# Varying a nanobody against a Streptomyces DUF2267 protein

The starting design was a 125-residue nanobody, modelled against a largely helical patch of a DUF2267 domain-containing protein from Streptomyces.

Target sequence: MYDQPRPNRATPAMTFDQMLERVRYEGAYPTRERAEAAVRTVLAALGRQLTGDERVDLAQCLPVEAALTLTAQIPDTQHLTGWGFVKDLAARTGVSPAVARWDTGAVLAVVTRLAGPDLLARILRRLPGGYALLFGQAELRRPEPAAA

Starting nanobody: EVQLVESGGRLVRTGGSLRLSCAASGYTGRIGLDGWFRQAPGKEREVVAAILPRSENAWYADSVKGRFTISRDNAKNTVYLQMNSLKPEDTAVYYCARARKFPLSESLLGEWDYWGQGTQVTVSS

Every structure and binding outcome here is a computed prediction, not a measurement. Residues are numbered sequentially along each chain, not by an antibody scheme.

All three binding loops met the target. In CDR1, Arg30 reached target Val56 and Asp57, and Gly32 made a backbone hydrogen bond to target Gln60. In CDR2, Leu52, Arg54 and Ser55 gathered around that same glutamine, Asn57 engaged the target loops at Ala13, Met14, Leu62 and Pro63, and Trp59 covered target Val64 and Glu65. In CDR3, Phe102 lay against target Ala59, Ala67 and Thr71, and Leu108 against target Leu68.

Each mutant was built on the current lead, initially this design, and compared with it.

## 1. Arginine 30 to glutamine

The binder's Arg30 rested against target Val56 and formed a salt bridge with Asp57. Predicted affinity after the mutation to glutamine stood below that of the current lead. The mutant could not be placed reliably on the target, but glutamine is shorter and uncharged, so losing the attraction to Asp57 was a plausible cause.

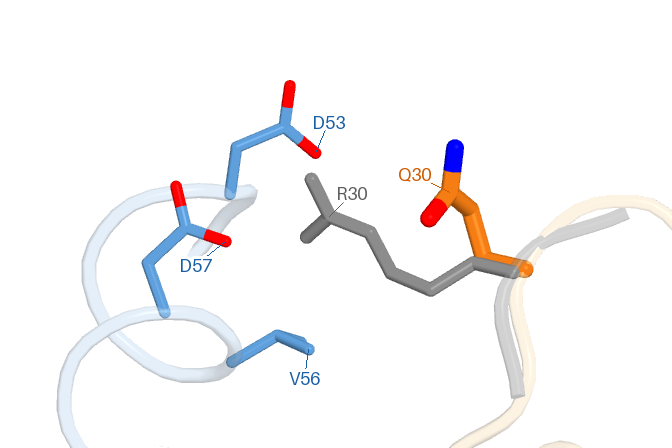
Arginine 30 to glutamine is overlaid on the earlier pose, with the old side chain gray, the new one orange, and target Asp53, Val56 and Asp57 blue. These views use one predicted model apiece and draw its polar contacts as dashes; only those that persist from model to model count as bonds in the text.

## 2. Phenylalanine 102 to threonine

The ring of Phe102 covered target Ala59, Ala67 and Thr71. Against the target, the threonine form was predicted to perform worse than the current lead. Its binding geometry was uncertain. Small target side chains leave room for a broad nonpolar partner, and threonine probably could not fill that space.

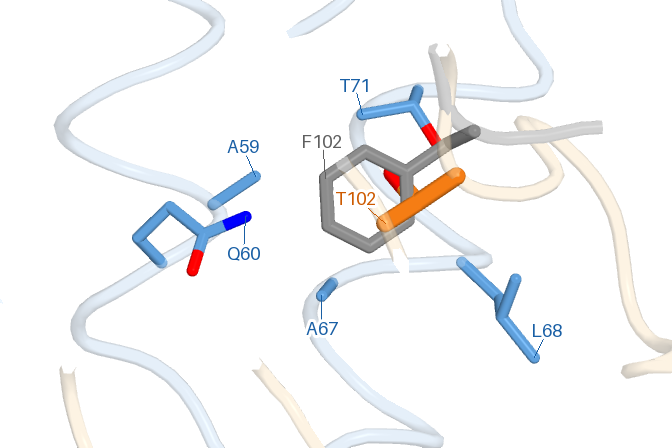
Phenylalanine 102 to threonine is overlaid on the earlier pose beside target Ala59, Ala67 and Thr71.

## 3. Serine 107 to valine

Ser107 in CDR3 only grazed target Leu68. The valine variant was predicted to bind less tightly than the current lead. No dependable arrangement emerged, and so faint an original contact did not explain the loss.

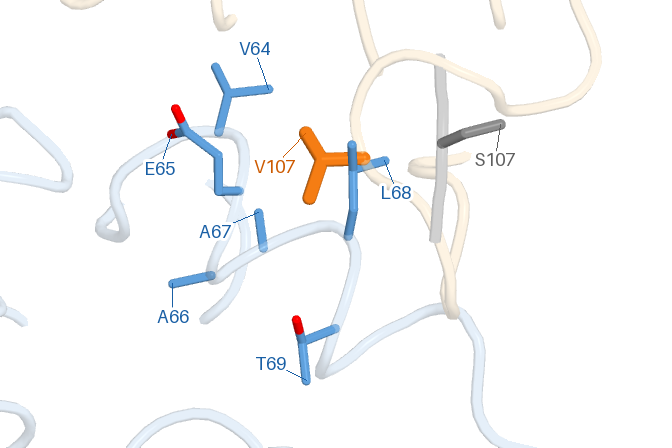
Serine 107 to valine is shown on the earlier pose with target Val64 through Thr69.

## 4. Arginine 54 to glutamate, serine 55 to glycine and leucine 108 to valine

Arg54 formed a salt bridge with target Asp57 and lay along Gln60, to which it also made a backbone hydrogen bond. Ser55 hydrogen-bonded to the Gln60 backbone, and Leu108 touched target Leu68. Computed affinity after these mutations fell below that of the current lead.

The new contacts could not be assigned. Glutamate may have repelled Asp57, while the smaller residues may have given up a hydrogen bond and some packing, but the effects could not be separated.

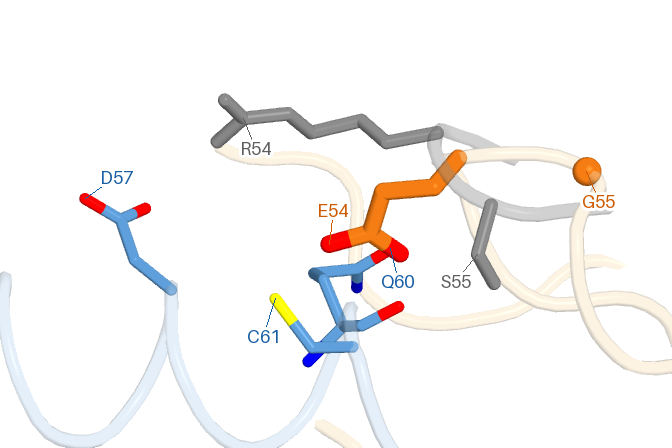
Arginine 54 to glutamate and serine 55 to glycine are overlaid on the earlier pose near target Asp57, Gln60 and Cys61.

## 5. Isoleucine 31 to tyrosine, serine 55 to glycine and phenylalanine 102 to tyrosine

Ile31 brushed target Gln60, Ser55 bonded to its backbone, and Phe102 sat on target Ala59, Ala67 and Thr71. The combined form performed worse than the current lead in the prediction, and its placement was unresolved. Extra bulk at 31, a missing hydroxyl at 55 or an added one at 102 could each have contributed.

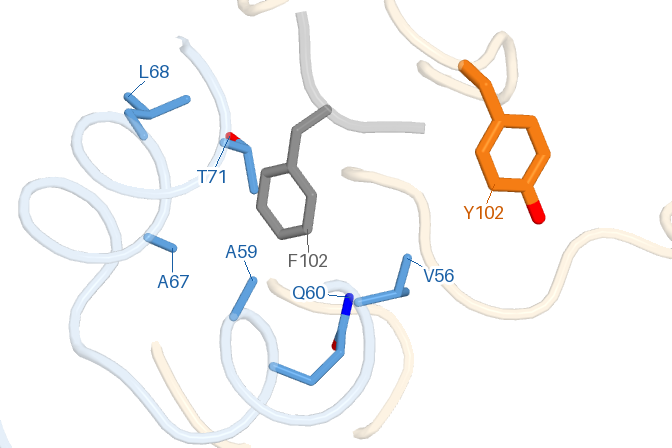
Phenylalanine 102 to tyrosine appears on the earlier pose with target Ala59, Ala67, Leu68 and Thr71.

## 6. Leucine 104 to serine

Leu104 in CDR3 made only glancing contact with target Thr71. The modelled complex with the serine variant was less tight than that with the current lead. It had no trustworthy geometry, and the old contact offered little explanation, although a small polar residue might have changed how the loop sat.

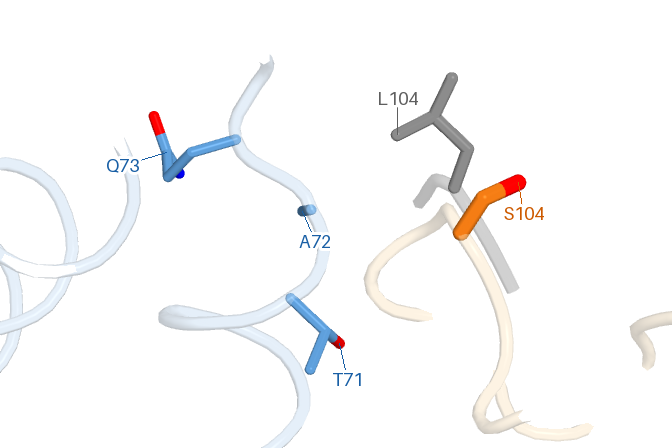
Leucine 104 to serine is shown near target Thr71, Ala72 and Gln73.

## 7. Leucine 52 to asparagine

Leu52 nestled against target Gln60 and Val64. Expected affinity with asparagine stood below that of the current lead. The model left the mutant's position in doubt. Asparagine is close to leucine in size but polar, which probably made it a poor neighbour for the target's valine.

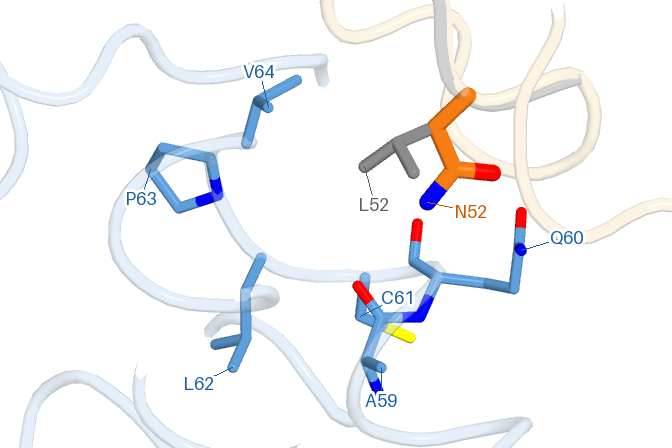
Leucine 52 to asparagine is laid onto the earlier pose alongside target Ala59 through Val64.

## 8. Arginine 54 to asparagine

Arg54, which paired with target Asp57 and leaned on Gln60, was now changed alone. The asparagine form was predicted to perform worse than the current lead, and yielded no reliable contacts. Asparagine lacks both arginine's charge and the long stem that can lie along Gln60, so either loss might have mattered.

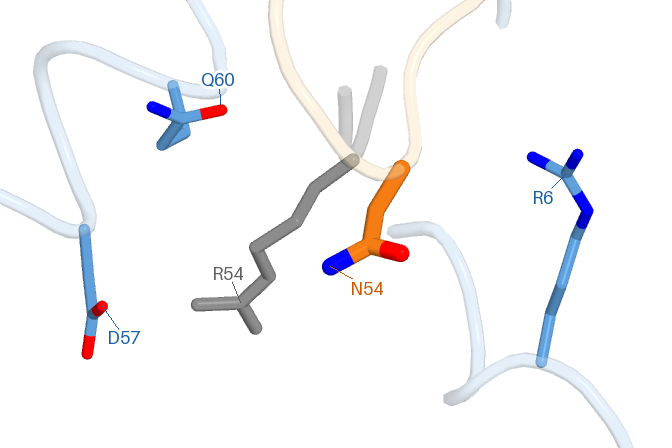
Arginine 54 to asparagine is overlaid on the earlier pose near target Arg6, Asp57 and Gln60.

## 9. Arginine 54 to histidine

Here a ring replaced the flexible chain with which Arg54 reached target Asp57 and Gln60. The histidine variant was computed to bind less tightly than the current lead. Its placement was also uncertain. Being compact and mostly neutral, histidine may have shared asparagine's limitations.

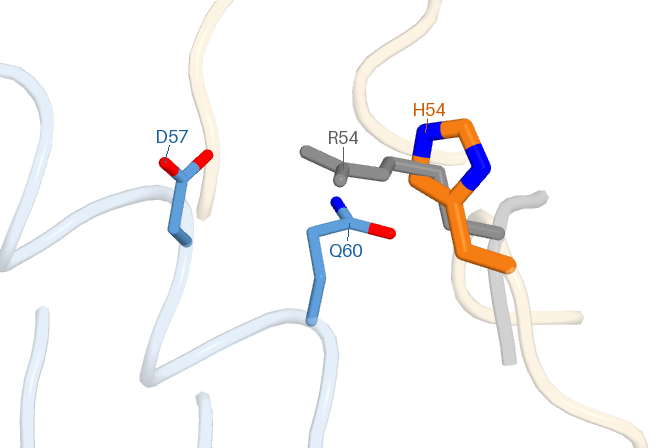
Arginine 54 to histidine appears on the earlier pose beside target Asp57 and Gln60.

## 10. Serine 55 to methionine

Ser55 hydrogen-bonded to the backbone of target Gln60. Predicted affinity after the mutation to methionine was lower than that of the current lead. No convincing complex emerged, but methionine has no hydroxyl and was probably too bulky for a position so near the target's main chain.

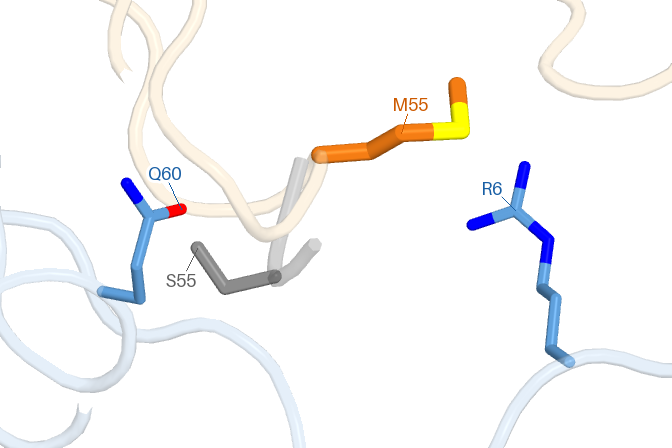
Serine 55 to methionine is laid onto the earlier pose with target Arg6 and Gln60.

## 11. Glutamate 106 to leucine

Glu106 in CDR3 skimmed target Leu68, Thr69, Ala72 and Gln73. Against the target, the leucine form was predicted to perform far better than the current lead, and the mutation was carried forward.

Leu106 settled against target Leu68. Elsewhere, Phe102 gained contact with target Gln60 and Leu68, and Ile31 gained a backbone hydrogen bond to Gln60, while Arg54 lost its own and Leu108 left Leu68. Replacing a charge beside a hydrophobic side chain probably let CDR3 fit more snugly, since a carboxylate is costly to strip of water.

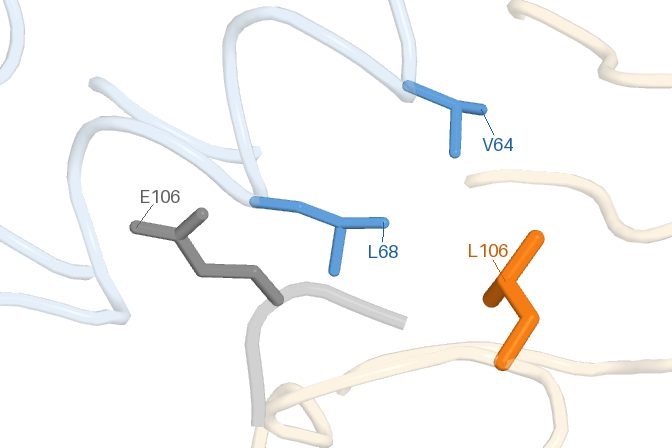
Glutamate 106 to leucine is shown with target Val64 and Leu68, the old binder laid onto the new pose.

## 12. Leucine 104 to methionine

In the new lead, Leu104 rested on target Ala72. The methionine variant was predicted to bind less tightly than the current lead and was set aside. Met104 still touched Ala72, but the salt bridge between binder Arg54 and target Asp57 disappeared. That suggested a shift in seating, though the local contacts did not explain the result.

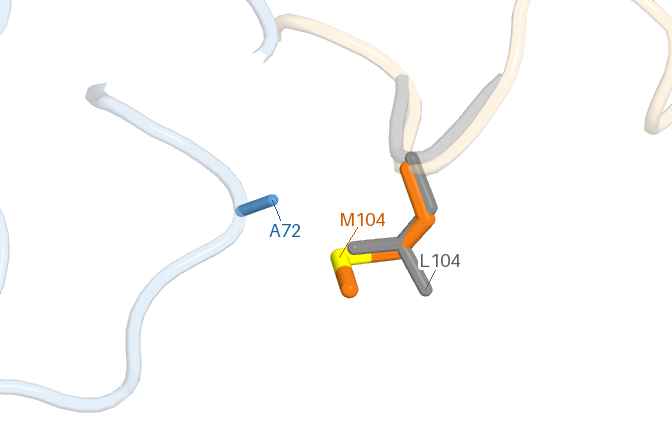
Leucine 104 to methionine is shown beside target Ala72.

## 13. Glycine 32 to leucine

Gly32 offered only its backbone hydrogen bond to target Gln60. Computed affinity after the mutation to leucine stood above that of the current lead, so Leu32 was kept alongside Leu106.

Leu32 preserved the bond and added side-chain contact with target Val56. Arg54 regained its backbone bond to Gln60 as Ile31 lost its own, and Phe102 parted from target Ala67. The gain probably came from covering the nonpolar valine, which glycine had no side chain to do.

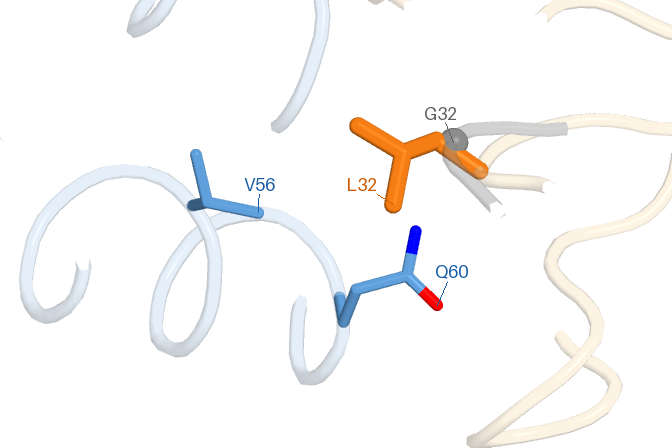
Glycine 32 to leucine is shown with target Val56 and Gln60.

## 14. Phenylalanine 102 to glutamine

Phe102 now spanned target Ala59, Gln60, Leu68 and Thr71. The glutamine form was predicted to perform far worse than the current lead, and could not be positioned with confidence. As with threonine, a polar side chain seemed unable to replace the broad hydrophobic face of the ring.

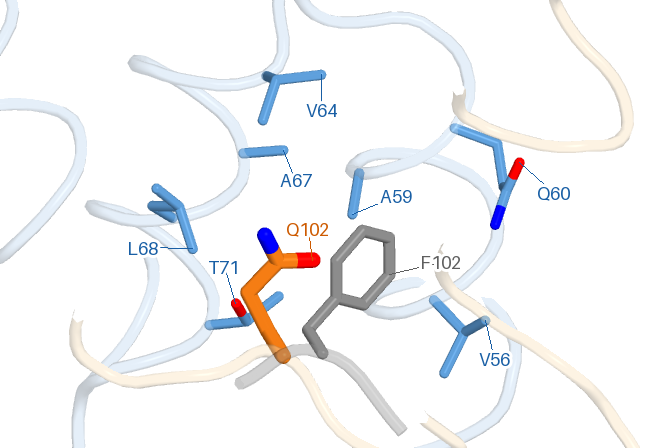
Phenylalanine 102 to glutamine is shown among target residues including Ala59, Gln60, Leu68 and Thr71.

## 15. Arginine 54 to glutamine, glutamate 56 to aspartate and leucine 104 to isoleucine

Arg54 engaged target Asp57 and Gln60, Glu56 had no lasting partner on the target, and Leu104 touched target Ala72. The modelled complex with this variant was tighter than that with the current lead, and all three mutations were carried forward.

Gln54 gave up the salt bridge but kept the packing and backbone bond with Gln60. Asp56 just reached target Ala13, and Ile104 made no consistent contact. These contacts did not explain the gain, and no single mutation could be credited. Glutamine's flexible stem may have suited Gln60 better than asparagine or histidine did, though those were tested in a different background.

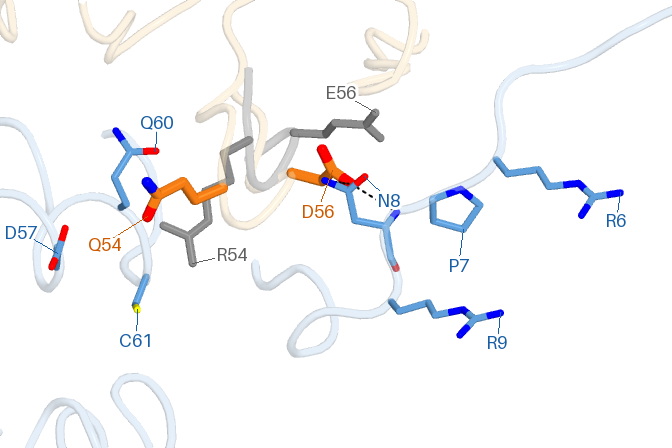
Arginine 54 to glutamine and glutamate 56 to aspartate are shown near target Arg6 through Arg9, Asp57, Gln60 and Cys61.

## 16. Leucine 52 to tyrosine

Leu52 still lay against target Gln60 and Val64. Predicted affinity with tyrosine stood far below that of the current lead, and no reliable structure resulted. The larger ring probably crowded the site. Taken with the asparagine mutant, this suggested a preference for a medium-sized nonpolar side chain.

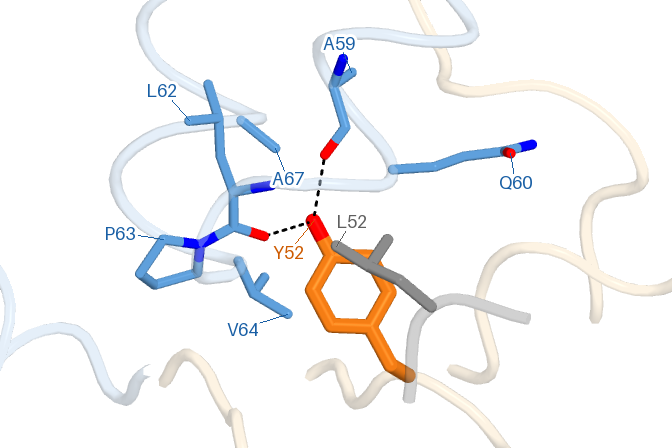
Leucine 52 to tyrosine is shown among target residues including Gln60, Pro63 and Val64.

## The resulting design and what the predictions favor

The best design overall was mutant 15, predicted to bind far better than the start. It carried glycine 32 to leucine, arginine 54 to glutamine, glutamate 56 to aspartate, leucine 104 to isoleucine and glutamate 106 to leucine, and its interface was modelled with confidence.

Final nanobody: EVQLVESGGRLVRTGGSLRLSCAASGYTGRILLDGWFRQAPGKEREVVAAILPQSDNAWYADSVKGRFTISRDNAKNTVYLQMNSLKPEDTAVYYCARARKFPISLSLLGEWDYWGQGTQVTVSS

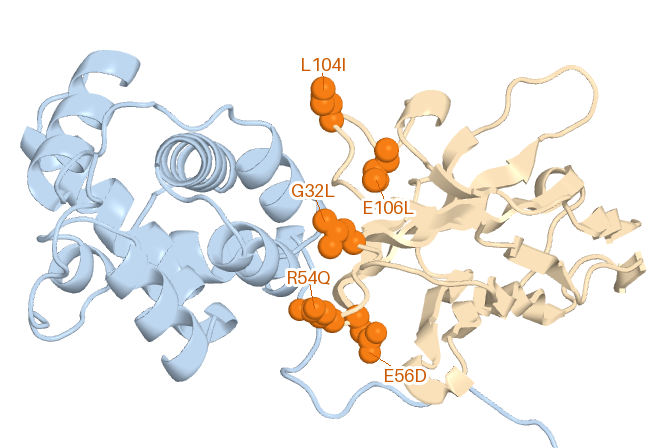
The whole final complex is shown with the target pale blue, the binder pale orange and the side chains that differ from the start as orange spheres.

The predictions favor a binder that covers this target's helical patch with nonpolar side chains. The clearest gain came from leucine at binder position 106, which finally lay against target Val64 and Leu68, with Pro103 also touching Leu68. Position 102 favors phenylalanine, position 32 a leucine over target Val56, and position 52 a leucine against Gln60 and Val64. Trp59 added further cover, but was never varied.

Around that packing, the favored polar contacts are Arg30 paired with target Asp57, backbone hydrogen bonds from positions 32 and 54 to Gln60, and a small hydroxyl-bearing residue at 55. Asn57, also untested, bonded to the backbone of target Met14, Cys61 and Leu62. Position 54 appears to suit a side chain that can lie along Gln60, and in the final design it needed no positive charge.

The predictions argue against polar replacements at 52 or 102, extra bulk at 52 or 55, removing the charge at 30, and glutamate at 106. They also disfavor asparagine or histidine at 54, serine or methionine at 104, and valine at 107, so even positions with little target contact should not be assumed free to change.